User: The target is a cell wall-binding protein from a species of Enterorhabdus.

Target sequence: MQTGWLVWGGGWFYLADTYGQGIGFGDPQYGTMRTGWQFIKHAANMTDWYYFAGGGSGRMQTGWLADGNRTYYLADEAVGSSFNSIDYGTMLHGLHKIGAYDYCFYIKGTDHDLEGRFLDGEMIRDTSWLSVFQDGKHICYGRADANGRVTLIGFDEEDPDMGPRE

Starting minibinder: QRPLTPEQKEALDRVMVEAMILMYEAYKALKKSGKSNTAELTIPLPGGKTYTFTFDINKVKKSVLDLDKKVREYLQ

Co-folded model of the target and the binder:
Amino acid sequence: MQTGWLVWGGGWFYLADTYGQGIGFGDPQYGTMRTGWQFIKHAANMTDWYYFAGGGSGRMQTGWLADGNRTYYLADEAVGSSFNSIDYGTMLHGLHKIGAYDYCFYIKGTDHDLEGRFLDGEMIRDTSWLSVFQDGKHICYGRADANGRVTLIGFDEEDPDMGPRE
Amino acid sequence: QRPLTPEQKEALDRVMVEAMILMYEAYKALKKSGKSNTAELTIPLPGGKTYTFTFDINKVKKSVLDLDKKVREYLQ
Repeated sequence: MQTGWLVWGGGWFYLADTYGQGIGFGDPQYGTMRTGWQFIKHAANMTDWYYFAGGGSGRMQTGWLADGNRTYYLADEAVGSSFNSIDYGTMLHGLHKIGAYDYCFYIKGTDHDLEGRFLDGEMIRDTSWLSVFQDGKHICYGRADANGRVTLIGFDEEDPDMGPRE
Repeated sequence: QRPLTPEQKEALDRVMVEAMILMYEAYKALKKSGKSNTAELTIPLPGGKTYTFTFDINKVKKSVLDLDKKVREYLQ
């Protein structure tokens, strides 16, 4: 029987395996269909969060995800990931343009003032001053409104540092 | 401790976005000139009022957070 990634009915599914989750052949979970949040290695030095529908489905979700009062985004075509791309369905971090607006997804450990307010990958919102990261690098500052829409301030390479942090 | 209404949150966001843009332009001008680290900035508030404050390029984050607090107090 198949383990690892499976395409079925136009969707992705994941069956627990050694490469992705360290679940070996003798483990009772080996080959089981994963549901909910799952942390899966998808390349030699790349492990990311995915979400699989519950209720017996196991279908990998993409796009906007509401989990309680927290909002996430799982990579899809709207952010430049395609169905067969290695990053498809992975939880976003940092700055992304989605539709007409910019959004920032929290990177754990990168903004001490936001520590405890947001979980890793959670959409930042209602925040007067946030550090904006792109491709793992701090690029500017911004303000996130109640809906998570970010206005970028200091997006000029000539002024990458807007003064000492207090 | 009273939360802002949705209308007050929209006003706060509008005021603060415009103010942060003004601070950024002042930041660039002060850095380029090198003659001062501070400028007096005036922002419009809802209701036809204005607010004037001293902006210091060495305390940008503090200036933004302090202004946010002032505007929240004004709106309530």

Every structure and binding outcome discussed here is computed, not measured.

What does the binder substitution Asp13Asn do?

Reply: It is predicted to strengthen binding, and this design becomes the current lead. In the binder's first helix, Asp13 forms a salt bridge with target Arg143 but also lies against the negatively charged target Asp145. Neutral Asn13 hydrogen bonds to Arg143 and still touches Asp145, so it probably relieves repulsion while keeping a polar partner. Binder Lys9 also gains a salt bridge with target Asp126.

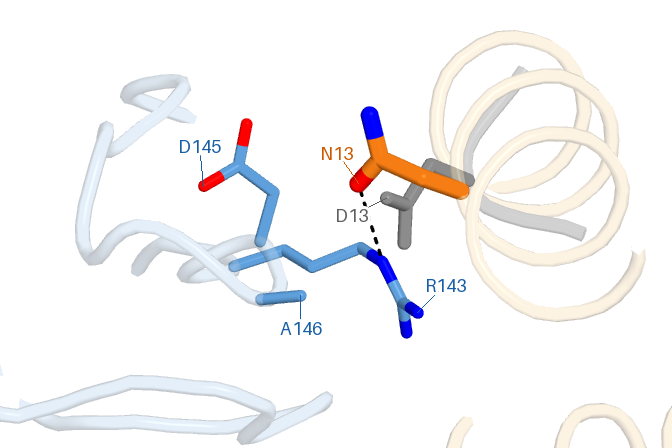
Asp13Asn beside target Arg143, Asp145 and Ala146, with the old side chain gray, the new one orange and target residues blue. Only one of the repeated predictions is pictured each time, with dashes for its possible hydrogen bonds; a bond that most other predictions lack is treated as absent in the text.

User: With Asn13 in place, what about Lys59Arg and Leu65Met?

Reply: The modelled interface deteriorates, so neither is kept. Loop position 59 makes no lasting contact with either side chain, and position 65 in the second helix only grazes target Ser128 and Trp129 before and after. These contacts do not explain the decline.

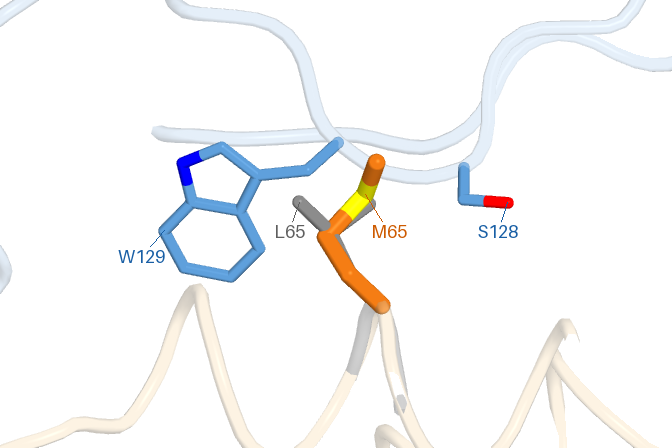
Leu65Met beside target Ser128 and Trp129.

User: How do Tyr27Lys and Val60Ala fare?

Reply: This design is expected to be a much weaker binder than the current lead. Tyr27, in the first helix, rests against target Phe155, Asp156 and Met162. Lysine retains only Phe155, although it adds a hydrogen bond to that residue's backbone. In the second helix, shrinking Val60 to alanine keeps target Phe155 but loses target Trp129. Reduced packing is a plausible cause, and either substitution could be responsible.

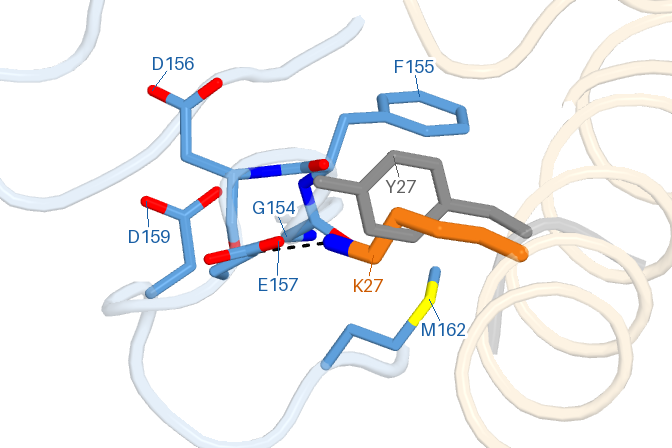
Tyr27Lys with target Gly154, Phe155, Asp156, Glu157, Asp159 and Met162.

User: What happens with Leu12Pro and Val17Leu?

Reply: Together they are predicted to weaken binding sharply. Position 12 still brushes target Arg143, and position 17 still meets target Thr151. Elsewhere, binder Lys9 loses its salt bridge with target Asp126, and binder Glu10 comes near the like charge of target Asp145. Proline lacks the backbone hydrogen that helical bonding needs, so it may disturb the first helix, though its effect is not separated from that of Leu17.

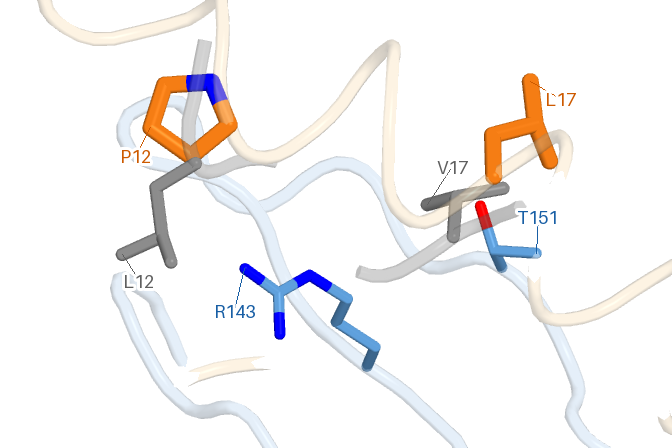
Val17Leu and Leu12Pro with target Arg143 and Thr151.

User: And Met16Val with Met23Gln?

Reply: By the model, this design is far less likely to bind. Both first-helix positions keep their partners, with 16 against target Arg143 and 23 just reaching target Phe155. Binder Tyr27 gains a hydrogen bond to the Phe155 backbone and binder Lys31 a salt bridge with target Glu157, while the Lys9 bridge disappears. That exchange does not account for so large a drop. Valine's shorter reach and poorer fit to helices may contribute.

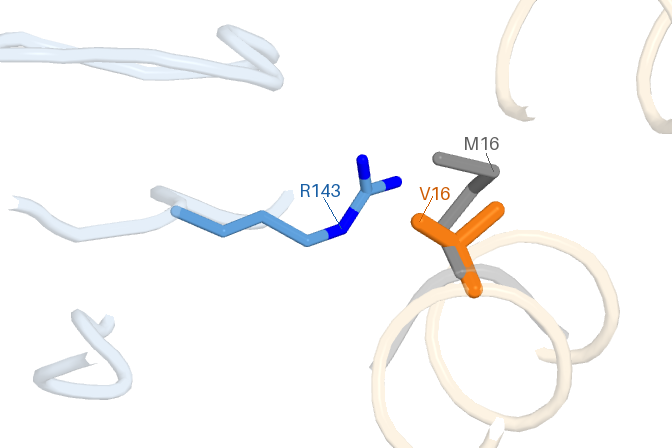
Met16Val beside target Arg143.

User: What comes of Leu12Phe and Ile21Val?

Reply: The modelled interface deteriorates greatly. In the first helix, Phe12 adds only a glancing touch on target Ser128, and Val21 gives up isoleucine's light contact with target Ile153. Other binder residues lose interactions too: Val17 leaves target Thr151, and Lys9 and Asp68 lose their salt bridges with target Asp126 and Arg143, respectively. The altered side-chain sizes may change how the helices sit on the target.

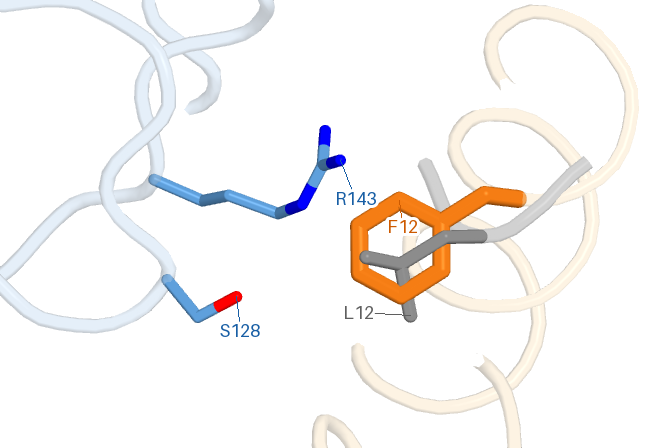
Leu12Phe near target Ser128 and Arg143.

User: What about Leu12Lys together with Tyr24Gln?

Reply: A much weaker binder is expected, and the model cannot place it reliably on the target. In the current lead, Leu12 only skims target Arg143, whereas Tyr24, further along the first helix, lies across target Ile153, Gly154 and Phe155 and hydrogen bonds to the Gly154 backbone. Losing that broad aromatic surface is a reasonable explanation, but a lysine near the positive Arg143 could also hurt.

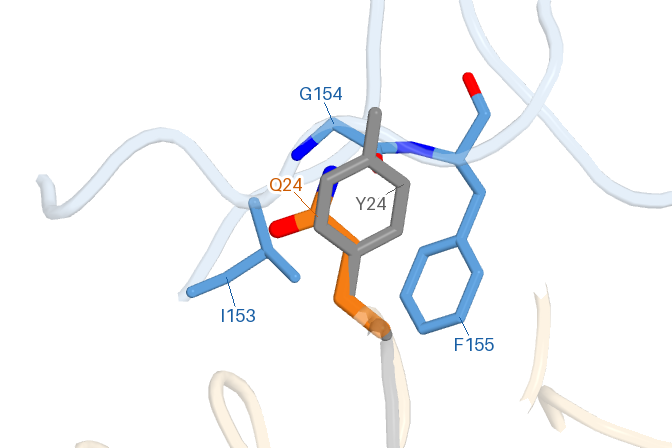
Tyr24Gln laid onto the earlier design's pose, with target Ile153, Gly154 and Phe155.

User: What does Asn13Met do alone?

Reply: It is predicted to weaken binding greatly, leaving no dependable bound arrangement. Asn13 hydrogen bonds to target Arg143 and touches target Asp145. Methionine is longer and largely nonpolar, a poor replacement between two charged groups. Taken with the aspartate result, this suggests that the site prefers a compact side chain that is polar but uncharged.

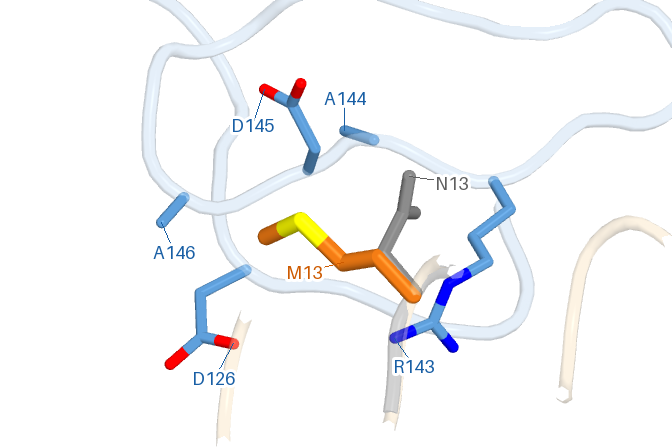
Asn13Met superimposed on the earlier design's pose, with target Asp126, Arg143, Ala144, Asp145 and Ala146.

User: How does a design with Met23Ile and Tyr27Phe compare?

Reply: It is less likely to bind than the current lead, by the model. Ile23 sits more firmly against target Phe155 than methionine does. Phe27, lacking tyrosine's hydroxyl, keeps target Phe155 and Met162 but loses target Asp156. Closer packing at one position thus does not ensure a better prediction, and the pair does not reveal which substitution carries the cost.

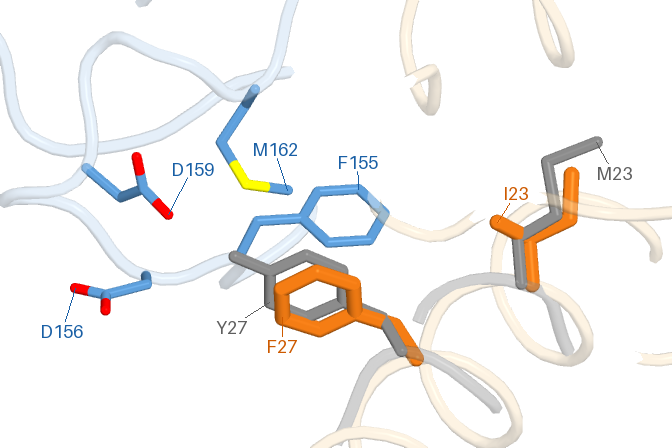
Tyr27Phe and Met23Ile with target Phe155, Asp156, Asp159 and Met162.

User: What is the effect of Ile21Met and Lys61Glu?

Reply: Predicted binding weakens severely, and no trustworthy placement emerges. In the current lead, Ile21 has only marginal contact with target Ile153, but Lys61 in the second helix forms a salt bridge with target Asp113 and leans on target Trp129. Glutamate would turn that charge attraction into repulsion. This is the likelier cause, although Met21 cannot be excluded.

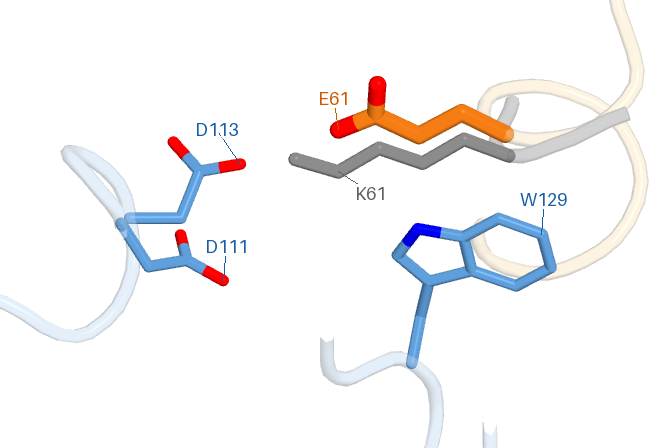
Lys61Glu laid onto the earlier design's pose, with target Asp111, Asp113 and Trp129.

User: And Ile57Lys by itself?

Reply: This design is expected to be a weaker binder. Position 57 lies in a binder loop, and neither side chain holds a consistent contact with the target, so the contacts offer no explanation. Isoleucine might help support the binder's own fold, but that is conjecture.

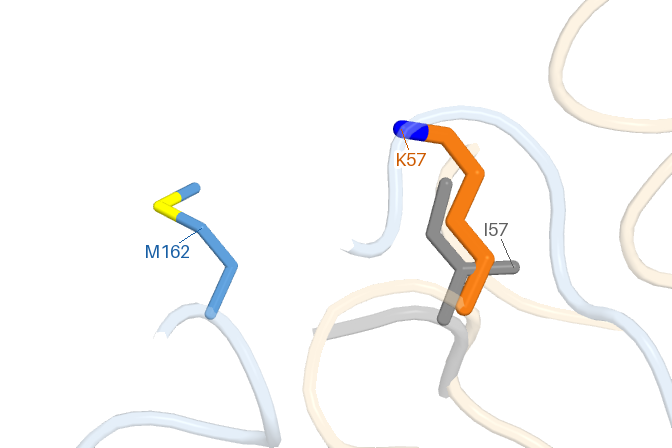
Ile57Lys shown with target Met162.

User: What about Met16Phe and Tyr24Trp?

Reply: The design becomes far less likely to bind, by the model, and its position on the target is uncertain. Met16 normally lies against target Arg143, while Tyr24 covers target Ile153 through Phe155. Phenylalanine replaces a flexible chain with a rigid ring, and tryptophan changes both ring size and hydrogen-bonding geometry. Either could fit poorly, so aromatic character alone may not be enough at position 24.

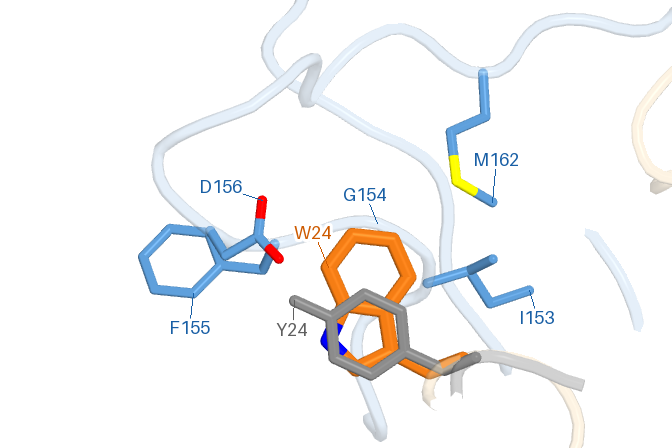
Tyr24Trp with target Ile153, Gly154, Phe155, Asp156 and Met162.

User: How does Asp68Thr fare?

Reply: This single substitution is predicted to weaken binding drastically, with no reliable model of the complex. From the second helix, Asp68 touches and hydrogen bonds to target Ser128 and forms a salt bridge with target Arg143. Threonine has a hydroxyl but no charge, and its branched shape suits helices less well. The carboxylate therefore appears important for anchoring this part of the binder.

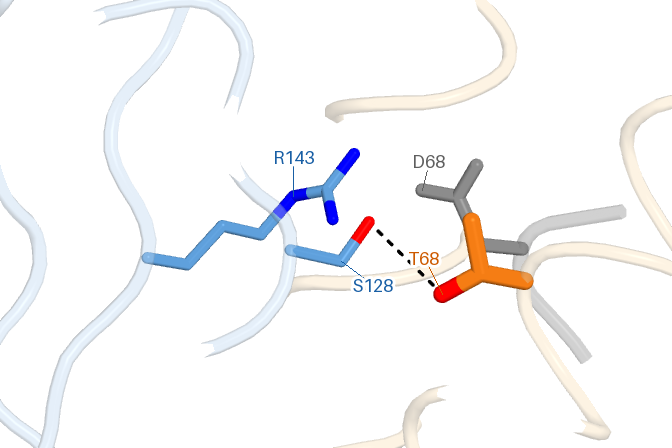
Asp68Thr beside target Ser128 and Arg143.

User: What do Val17Ile and Asn58His do?

Reply: Predicted binding is essentially unchanged, and the current lead stays, still carrying only Asp13Asn. Ile17 meets target Thr151 just as valine does. In the loop, His58 makes faint contact with target Asp159 and Asp161, where asparagine has no steady partner. Both substitutions seem tolerated, unless opposing effects cancel.

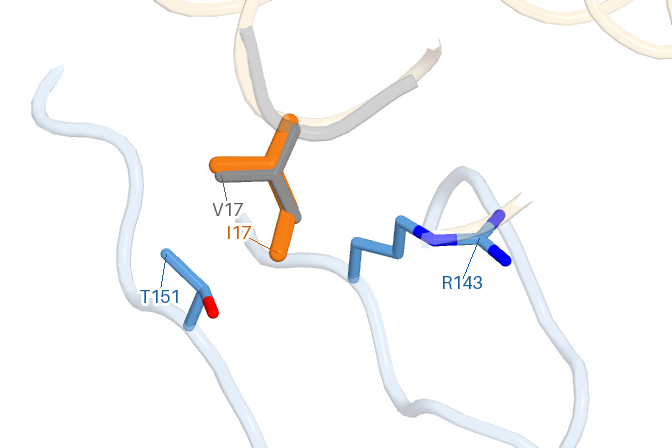
Val17Ile near target Arg143 and Thr151.

User: What happens with Ile21Gln and Tyr27Phe?

Reply: The modelled interface improves, and both join Asn13 in the current lead. Gln21 lightly touches target Thr151 as well as Ile153. Phe27 keeps target Phe155 and Met162 while exchanging Asp156 for Asp159. Binder Met20 gains contact with target Ser128, and the salt bridge from Lys9 to target Asp126 is lost, so that bridge seems dispensable.

Since Tyr27Phe also appears in the unfavorable design with Met23Ile, the accompanying substitution evidently matters. Glutamine may suit a partly exposed interface edge, but neither change is tested alone.

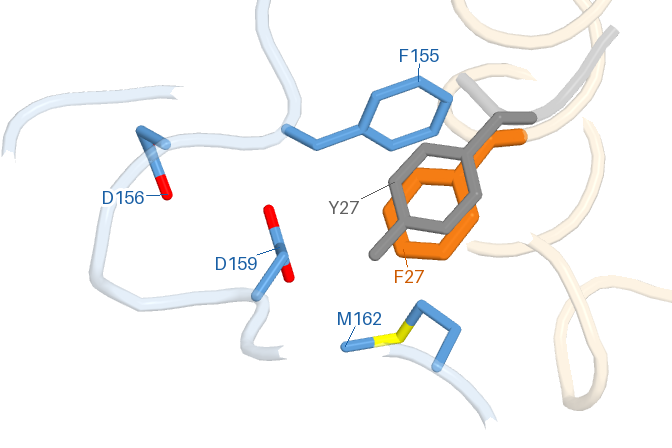
Tyr27Phe with target Phe155, Asp156, Asp159 and Met162.

User: From that design, what about Asn58Lys and Val60Pro?

Reply: The pair is predicted to weaken binding and is not kept. Loop position 58 remains without a stable partner. Pro60 retains target Trp129 and Phe155 but loses valine's contact with target Met162. The binder also shifts, bringing its Phe55 onto target Phe155 and taking its Met20 off target Ser128. Proline may reshape the start of the second helix enough to seat it less well.

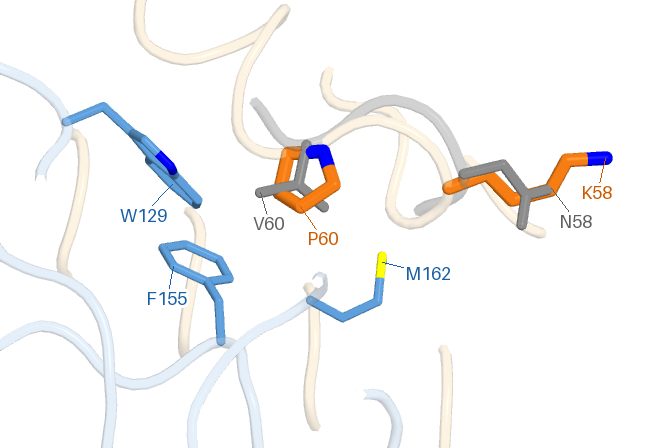
Val60Pro and Asn58Lys with target Trp129, Phe155 and Met162.

User: And Lys9Asp with Met16Glu?

Reply: This design is expected to be a stronger binder and becomes the current lead. Glu16 preserves methionine's packing against target Arg143, adding a salt bridge to it and a hydrogen bond to target Ser128. Earlier in the first helix, Asp9 touches target Ala146 as lysine does, but sits near the like charge of target Asp126. Binder Leu12 settles against Arg143, while Met20 leaves Ser128. The new polar interactions of Glu16 are the more plausible source of the gain, though the pair does not isolate them.

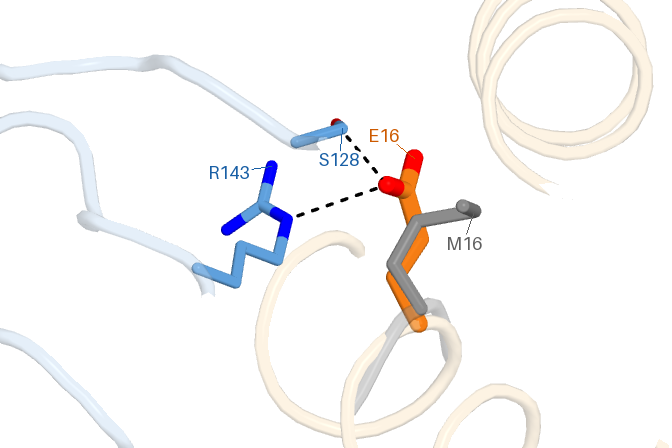
Met16Glu beside target Ser128 and Arg143.

User: Which design is best overall?

Reply: The one combining Lys9Asp, Asp13Asn, Met16Glu, Ile21Gln and Tyr27Phe. It is expected to be a much stronger binder than the starting design, and its interface is modelled with confidence.

Final sequence: QRPLTPEQDEALNRVEVEAMQLMYEAFKALKKSGKSNTAELTIPLPGGKTYTFTFDINKVKKSVLDLDKKVREYLQ

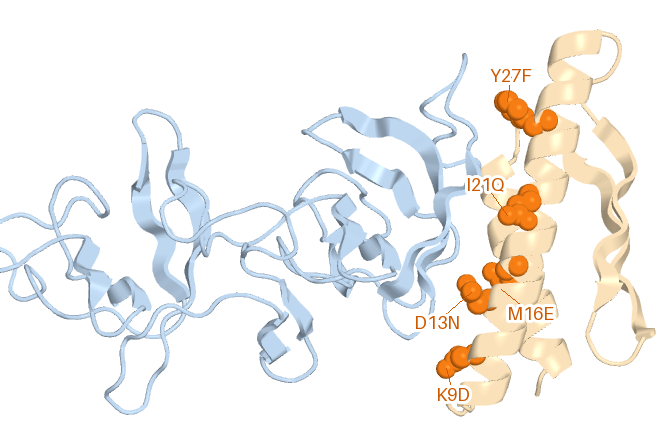
The whole final complex, with the target pale blue, the binder pale orange and side chains that differ from the start as orange spheres.

User: What does this target want from a binder?

Reply: The predictions favor matched polar groups around target Arg143, Asp145 and Ser128. On the binder, that means neutral asparagine at 13, where an acid would face Asp145, and carboxylates at 16 and 68. In the final model, Glu16 holds the salt bridge with Arg143, and both carboxylates hydrogen bond to Ser128. Positive binder residues meet the target's acids, Lys61 pairing with Asp113 and Arg72 with Asp126, although Arg72 also lies near Arg143 and is never varied.

They also favor well-fitted nonpolar packing over target Trp129, Thr151, Ile153 and Phe155. The binder supplies valine or isoleucine at 17, methionine at 20, tyrosine at 24, phenylalanine or tyrosine at 27, and valines at 60 and 64. Support for Met20 and Val64 comes from contacts alone.

The clearest things to avoid, each predicted to weaken binding on its own, are methionine at 13, threonine at 68 and lysine at 57. Paired substitutions argue more tentatively against reversing the charge at 61, replacing Tyr24, removing the ring at 27, shrinking Val60, placing valine or phenylalanine at 16, replacing Leu12 and introducing proline into either helix.